The target is Internalin-A, or possibly just one domain of it, and the binder is an antibody Fv.

Target sequence: MDKFEIRDDENGVGKVLILKGSWSDHVLNYMLSNNIKALRLANSLGFKERDISFISKLTFLKSLEIYVWDATGLKSIESLPQLEVLGLQCKSQQKIDFFELFRFEGFFSYLV

Starting Fv: VH: EVQLVESGGGLVQPGRSLRLSCAASGFTFRDSNMHWVRQAPGKGLEWVSGISRRTSNTDYADSVKGRFTISRDNAKNSLYLQMNSLRAEDTALYYCAKDYSGRDPFLRGMAYWGQGTLVTVSS VL: DIQMTQSPSSLSASVGDRVTITCRASQSIPKFLNWFQHKPGKAPKLLIYGASSLQSGVPSRFSGSGSGTDFTLTISSLQPEDFATYYCQQQVEPSISTFGQGTKLEIK

Here is the predicted structure of the unmutated complex.
Amino acid sequence: MDKFEIRDDENGVGKVLILKGSWSDHVLNYMLSNNIKALRLANSLGFKERDISFISKLTFLKSLEIYVWDATGLKSIESLPQLEVLGLQCKSQQKIDFFELFRFEGFFSYLV
Amino acid sequence: EVQLVESGGGLVQPGRSLRLSCAASGFTFRDSNMHWVRQAPGKGLEWVSGISRRTSNTDYADSVKGRFTISRDNAKNSLYLQMNSLRAEDTALYYCAKDYSGRDPFLRGMAYWGQGTLVTVSS
Amino acid sequence: DIQMTQSPSSLSASVGDRVTITCRASQSIPKFLNWFQHKPGKAPKLLIYGASSLQSGVPSRFSGSGSGTDFTLTISSLQPEDFATYYCQQQVEPSISTFGQGTKLEIK
């Protein structure tokens, strides 16, 4: 049973995977096989986990949206060398080194 | 100046079809997410359908899914709602609404609305 | 699906009163919450977006707060023109939305 949805990304990065269950190698393999470079995580869209540190392995990502209010592992975003779009709504308790993010020529939006 | 003008409403019998149109001006239409929102007599606002900018992803409220089809023609700056198999509960004032039109993945807001077009479904 | 529940369903208040209206989302929607004012015979008007950002042209007596699942619209000093029905609206996915059931505010 598939635990994700695929849509066209409104931010211009091709297809986006909206994860509706737990992260797994199946999801990773699907993204790689289908050249999907955008990921969206949101509690209200079906993603029920807090820990998003798995994204550090997703070095191919160009777009990442995280709408998980109590997310942990947000520093993993700093490991994404190709990121062009970042949408982030998470509690301000977590610290991200935005200096590393500013070196990307892309669009970023976040809430602290 | 942003303007949205709905048309195509009227009185129809249950089971029939109507097509609503919304003519847009004063902004870059293809860069905006667009929505239909309705209000039945004595009821609150109900979101009906939305269509994404540029990509034309479409979404529907459960109450209309399978019966209504949202579409857009970016060359004509027009939004449409094809309403098939109409029911009495579809009776409402139907609004066209323009959402935020930038690239910021965080921002939303239906800041501009038309005046609405009335659809009455009655025997 | 995300359900939006407003409280109260209606209230009466006097000019000058401080009014609060609350909205609860059935699932976390961080700050993807908008507030609208709707008067009879007019199109809805966006007041607040992103839970707390004031839309251009909206009087500063309106404010929004909250995050996650619980949100509040506040009118700091009620004016006669604030008679209306108020709606919260979630918009986590840009092309999908859900309105609350509305709060009717009557001015005494």

Residues are numbered sequentially along each chain. All structures and effects on binding described here are computed estimates, untested by experiment.

The site spans several target strands, with neighboring loops and a helical stretch. At the start, VH CDR-H2 meets the target's charged Arg7 to Asn11 segment, and CDR-H3 lies against Gln89, Phe107, Ser109 and Leu111. VL CDR-L1 covers Asn43, Ser44, Tyr67, Trp69 and Gln89, while CDR-L3 reaches Arg7, Arg40 and Leu45. Each variant is built on and compared with the reference, the best design so far.

Carrying VH N57Y, the modeled complex appears far less stable than the reference. VH Asn57 packs against target Arg7 and hydrogen bonds to the backbone of Asp8. The tyrosine variant has no reliable binding pose, so its contacts are unknown. A bulky ring plausibly cannot replace a short amide that works so close to the target backbone.

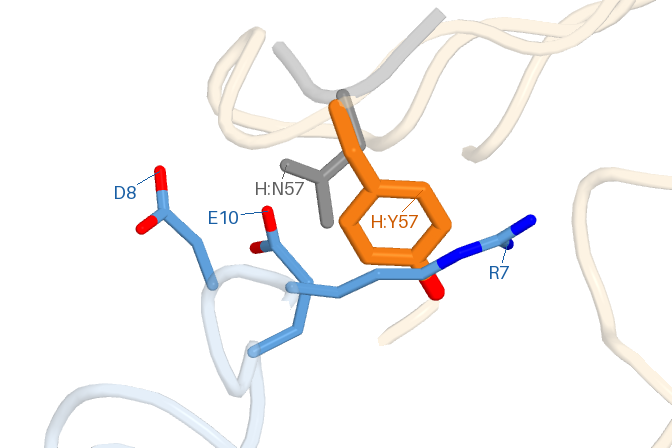
VH N57Y near target Arg7, Asp8 and Glu10, with the old side chain gray, the new one orange and target residues blue. Each close-up shows one of several predicted models, with close polar atoms joined by dashes; the text counts only contacts that most of the models share.

Under VL K31N, the interface is predicted to become neither stronger nor weaker. VL Lys31 packs on target Trp69 and Leu111, and its backbone hydrogen bonds to Gln89. Asparagine keeps that bond and the Leu111 contact but loses Trp69, while VH Ser56 gains a hydrogen bond to target Asp8. The lysine's charge seems dispensable, and the starting design remains the reference.

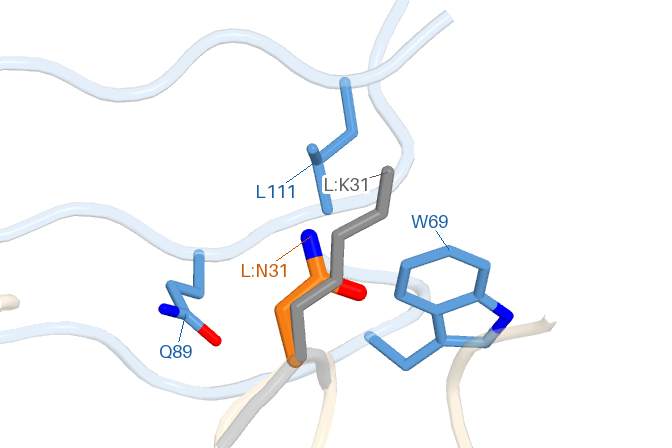
VL K31N with target Trp69, Gln89 and Leu111.

In the VH R54G/VL Q27L/VL K31M variant, the predicted interaction is strengthened. VL Met31 keeps the lysine's contacts and adds packing on target Gln89, and an uncharged, flexible chain should suit the greasy Trp69 and Leu111. VL Leu27 still rests on target Ser44 but gives up the glutamine's hydrogen bond to Lys48. VH position 54 makes no lasting contact as either residue.

Nearby, VH Ser56 engages target Asp8 and VL Ser95 bonds to Arg7, while VH Arg53 and Thr55 lose contacts. No single substitution can be credited, and all three pass into the new reference.

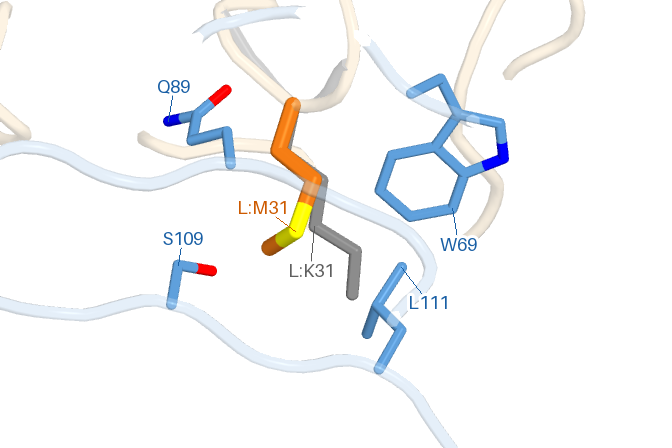
VL K31M with target Trp69, Gln89, Ser109 and Leu111.

With VH D59F/VL L27W/VL S28R, the complex is expected to be much less stable, and no dependable pose emerges. In the reference, VH Asp59 forms a salt bridge with target Arg7, and VL Leu27 and Ser28 sit against Ser44 and Asn43. Phenylalanine cannot make that bridge, and tryptophan and arginine may crowd the helix. Any of these could be responsible.

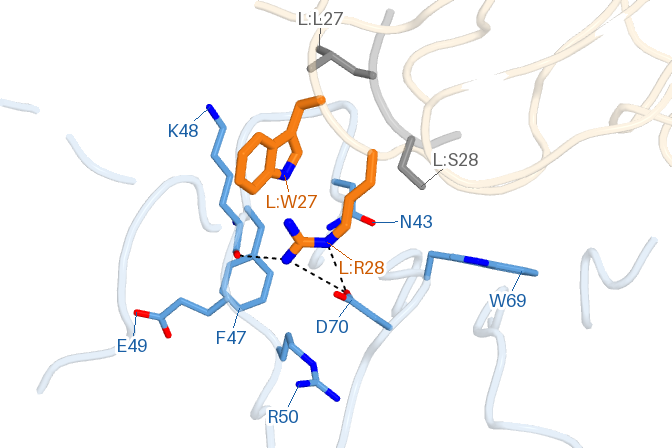
VL S28R and L27W with target residues including Asn43, Phe47, Lys48 and Trp69.

Under VH S52W/VH F106M/VL E93S, the modeled interface becomes far weaker, with no convincing placement of the Fv. VH Ser52 only grazes target Glu10, VH Phe106 lies across Gly87 to Gln89 and Phe107 to Ser109, and VL Glu93 pairs with Arg7 and Arg40. Serine would relieve the repulsion between VL Glu93 and target Glu10, but at the price of those salt bridges. That loss or the tryptophan's bulk could explain the result, and the methionine cannot be judged separately.

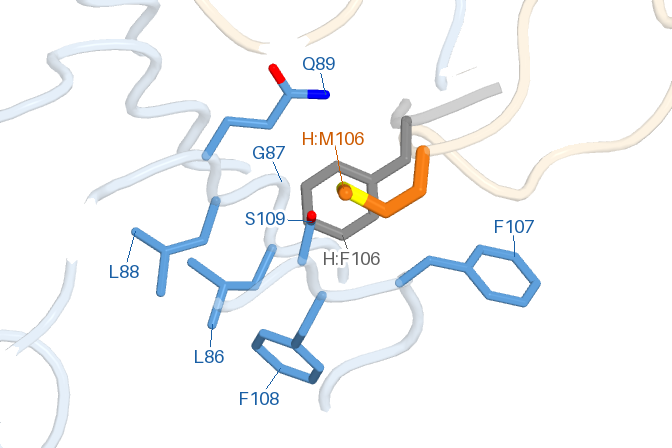
VH F106M, laid onto the reference pose, with target Leu86 to Gln89 and Phe107 to Ser109.

In the VH F29V variant, the computed interaction is stronger. Neither side chain at this CDR-H1 position makes steady contact with the target, so the effect is presumably indirect. CDR-H2 contacts shift: VH Ser52 hydrogen bonds to target Glu10, and VH Arg53 regains its packing on Glu10 and its bond to Asn11. Meanwhile VH Ser56 releases target Asp8, and VH Arg103 releases the Asn11 backbone. This exchange does not clearly explain the gain, but the variant becomes the reference.

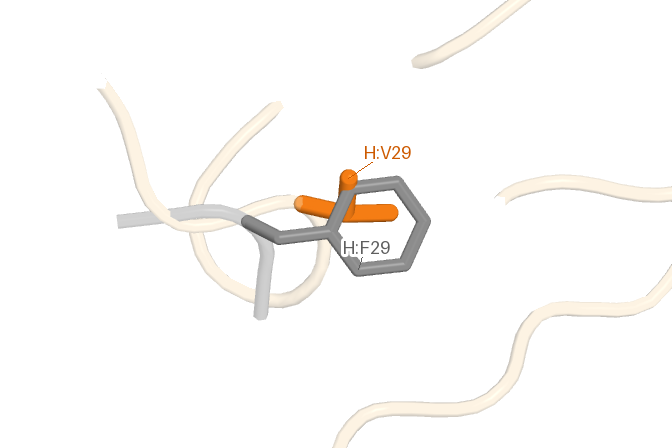
VH F29V, with no target residue close enough to be drawn.

Carrying VH P105R, the predicted complex appears about as stable as the reference. VH Pro105 packs on target Phe107. Arginine keeps that contact and reaches Asn11, packing against it and bonding to its backbone, while the VH Thr58 backbone bonds to target Arg7. The added contacts bring no clear benefit, perhaps because a flexible residue replaces a rigid one. Proline stays.

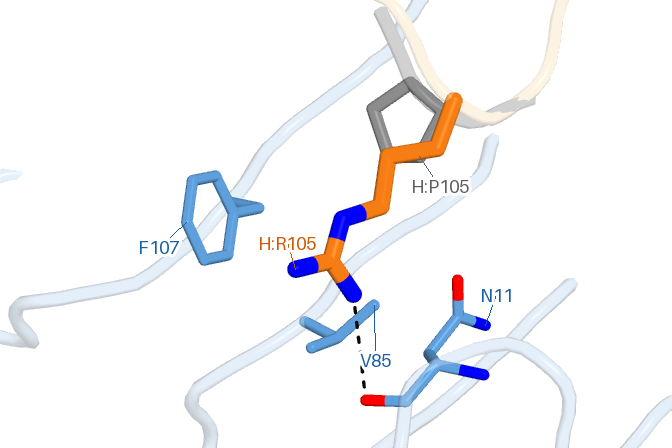
VH P105R with target Asn11, Val85 and Phe107.

Under VH R53N/VL S28Q/VL E93K, predicted binding becomes much weaker, and the pose is uncertain. Asparagine may be too short to reproduce the bonds from VH Arg53 to target Asn11 and the Glu10 backbone. Glutamine enlarges VL Ser28 beside target Asn43. Lysine puts a positive charge where VL Glu93 pairs with target Arg7 and Arg40, an obvious suspect, although this combination cannot prove it.

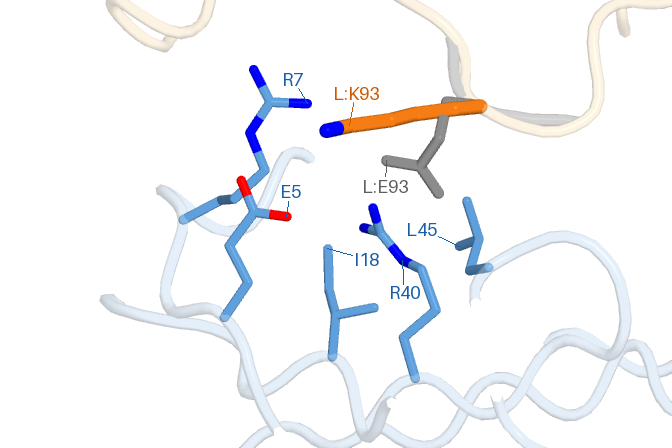
VL E93K, laid onto the reference pose, with target residues including Arg7, Arg40 and Leu45.

In the VH F106V variant, the modeled interaction is strengthened. In the current reference, VH Phe106 lies against target Asn11, Glu65 and Val85 to Gly87. Valine sits instead on Tyr67, Gly87, Gln89 and Ser109. Its neighbor VH Pro105 gains a backbone hydrogen bond to target Tyr67 and packing on Val85, which suggests that the compact side chain lets the loop settle against the strands.

Elsewhere, VH Thr58 gains a backbone bond to target Arg7, VH Arg53 loses its bond to the Glu10 backbone, and VL Glu93 loses its bridge to Arg7. Valine is carried forward in the new reference.

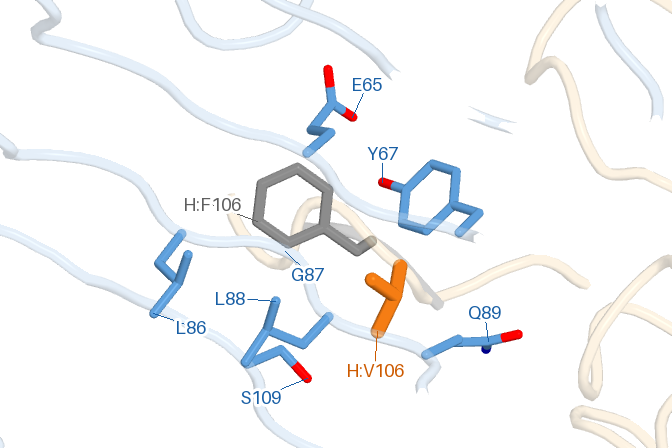
VH F106V with target Glu65, Tyr67, Leu86 to Gln89 and Ser109.

With VH D59V/VL M31V/VL F32Y, the computed complex appears far less stable and has no well-defined pose. The VH Asp59 salt bridge to target Arg7 is again removed. VL Met31 packs on target Trp69, VL Phe32 packs on Tyr67 and Gln89, and both backbones bond to Gln89. A branched valine or an added hydroxyl might disturb this arrangement, but neither can be separated from the lost charge.

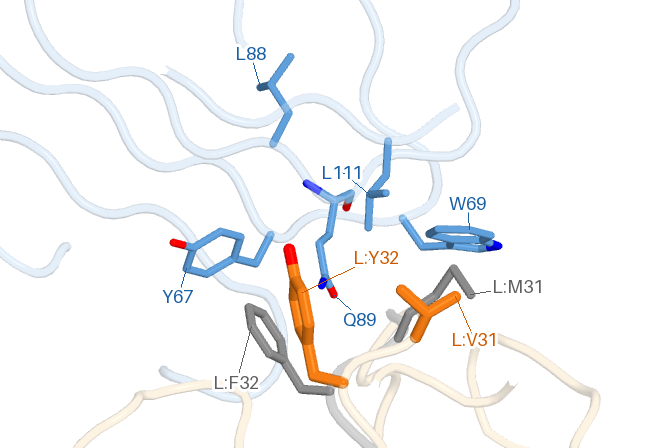
VL F32Y and M31V, laid onto the reference pose, with target Tyr67, Trp69, Leu88, Gln89 and Leu111.

Under VH P105R, now alongside VH Val106, the interface is predicted to become weaker. Here VH Pro105 packs on target Val85, Gly87, Phe107 and Ser109, with its backbone bonded to Tyr67. Arginine keeps only the Ser109 contact, adding a salt bridge to Glu65 and a hydrogen bond and packing with Asn11. VH Asp104 also loses its bond to target Ser109, and VH Val106 leaves Tyr67. The same substitution was neutral earlier, probably because proline then had fewer contacts to lose.

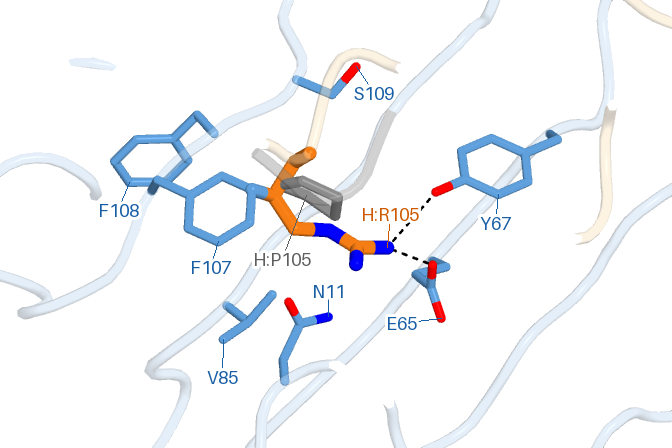
VH P105R with target residues including Asn11, Glu65, Tyr67, Phe107 and Ser109.

In the VH T55I/VH V106A/VL F32L variant, the predicted interaction is greatly weakened, leaving no trustworthy pose. Isoleucine puts pure hydrocarbon where VH Thr55 touches the acidic target Asp8 and Glu10. Alanine and leucine shrink VH Val106 and VL Phe32, both of which pack on target Tyr67 and Gln89. Thinning this shared patch may be costly, though the individual effects are unresolved.

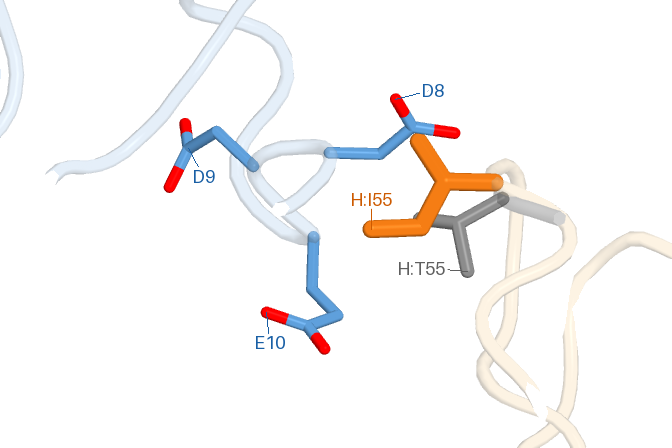
VH T55I, laid onto the reference pose, with target Asp8, Asp9 and Glu10.

Carrying VL P30T, the modeled complex appears about as stable as the reference. VL Pro30 packs on target Tyr67, Trp69 and Gln89. Threonine preserves these contacts, adds Val68 and hydrogen bonds to Gln89, but the VL Phe32 backbone loses its own bond to Gln89. One bond seems to be traded for another, and proline is retained.

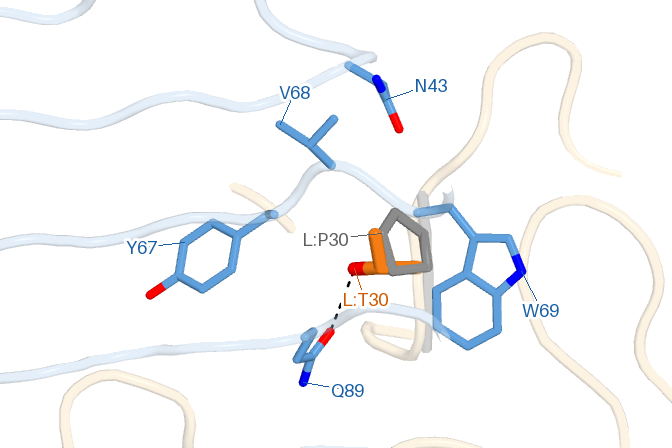
VL P30T with target Asn43, Tyr67, Val68, Trp69 and Gln89.

Under VH D59Y, the interface is expected to become far weaker, and no reliable pose is found. Tyrosine removes the VH Asp59 salt bridge to target Arg7 with no other substitution to share the blame. All the variants that replace this aspartate fare very poorly, which suggests that its charge, its small size or both matter.

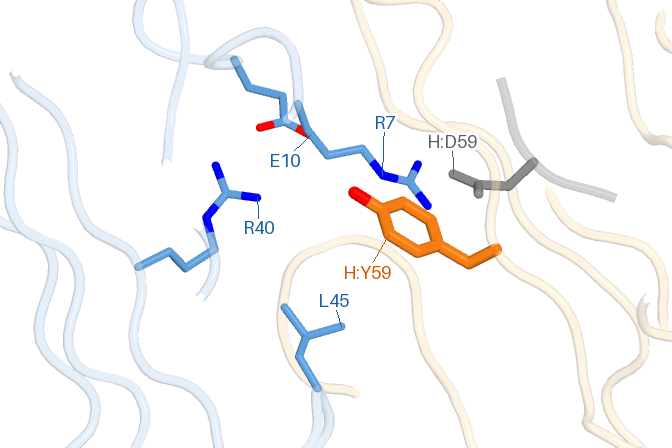
VH D59Y with target Arg7, Glu10, Arg40 and Leu45.

The best design overall carries VH F29V/R54G/F106V and VL Q27L/K31M. It has a confidently modeled interface and is predicted to bind far better than the starting Fv.

Final Fv: VH: EVQLVESGGGLVQPGRSLRLSCAASGFTVRDSNMHWVRQAPGKGLEWVSGISRGTSNTDYADSVKGRFTISRDNAKNSLYLQMNSLRAEDTALYYCAKDYSGRDPVLRGMAYWGQGTLVTVSS VL: DIQMTQSPSSLSASVGDRVTITCRASLSIPMFLNWFQHKPGKAPKLLIYGASSLQSGVPSRFSGSGSGTDFTLTISSLQPEDFATYYCQQQVEPSISTFGQGTKLEIK

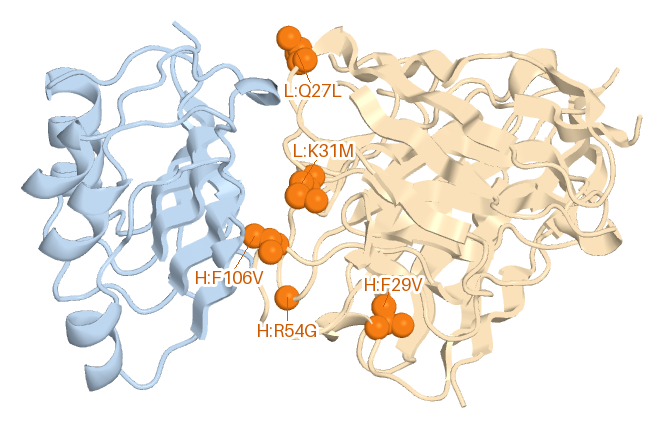
The whole final complex, with the target pale blue, the binder pale orange and side chains that differ from the start as orange spheres.

Against the target's charged segment, the predictions favor a short acid at VH 59 for Arg7 and a small amide at VH 57 for the Asp8 backbone and Glu10. The polar VH Ser52, Arg53 and Thr55 complete the contacts from Asp8 to Asn11. An acid at VL 93, facing target Arg40, also looks worth keeping, although it was changed only in combinations.

On the target strands around Tyr67, Gly87, Gln89 and Ser109, the predictions favor compact nonpolar residues, with proline at VH 105 and valine at VH 106. VL 30 to 32 cover target Tyr67, Trp69 and Gln89, with backbone bonds to Gln89. Proline or threonine serves at VL 30, and the best design has methionine at 31 and phenylalanine at 32. Away from the interface, valine is favored over phenylalanine at VH 29.

The predictions argue against bulky aromatics at VH 57 and 59, and against trading the close packing of CDR-H3 for a long, charged side chain, even one that forms a new salt bridge.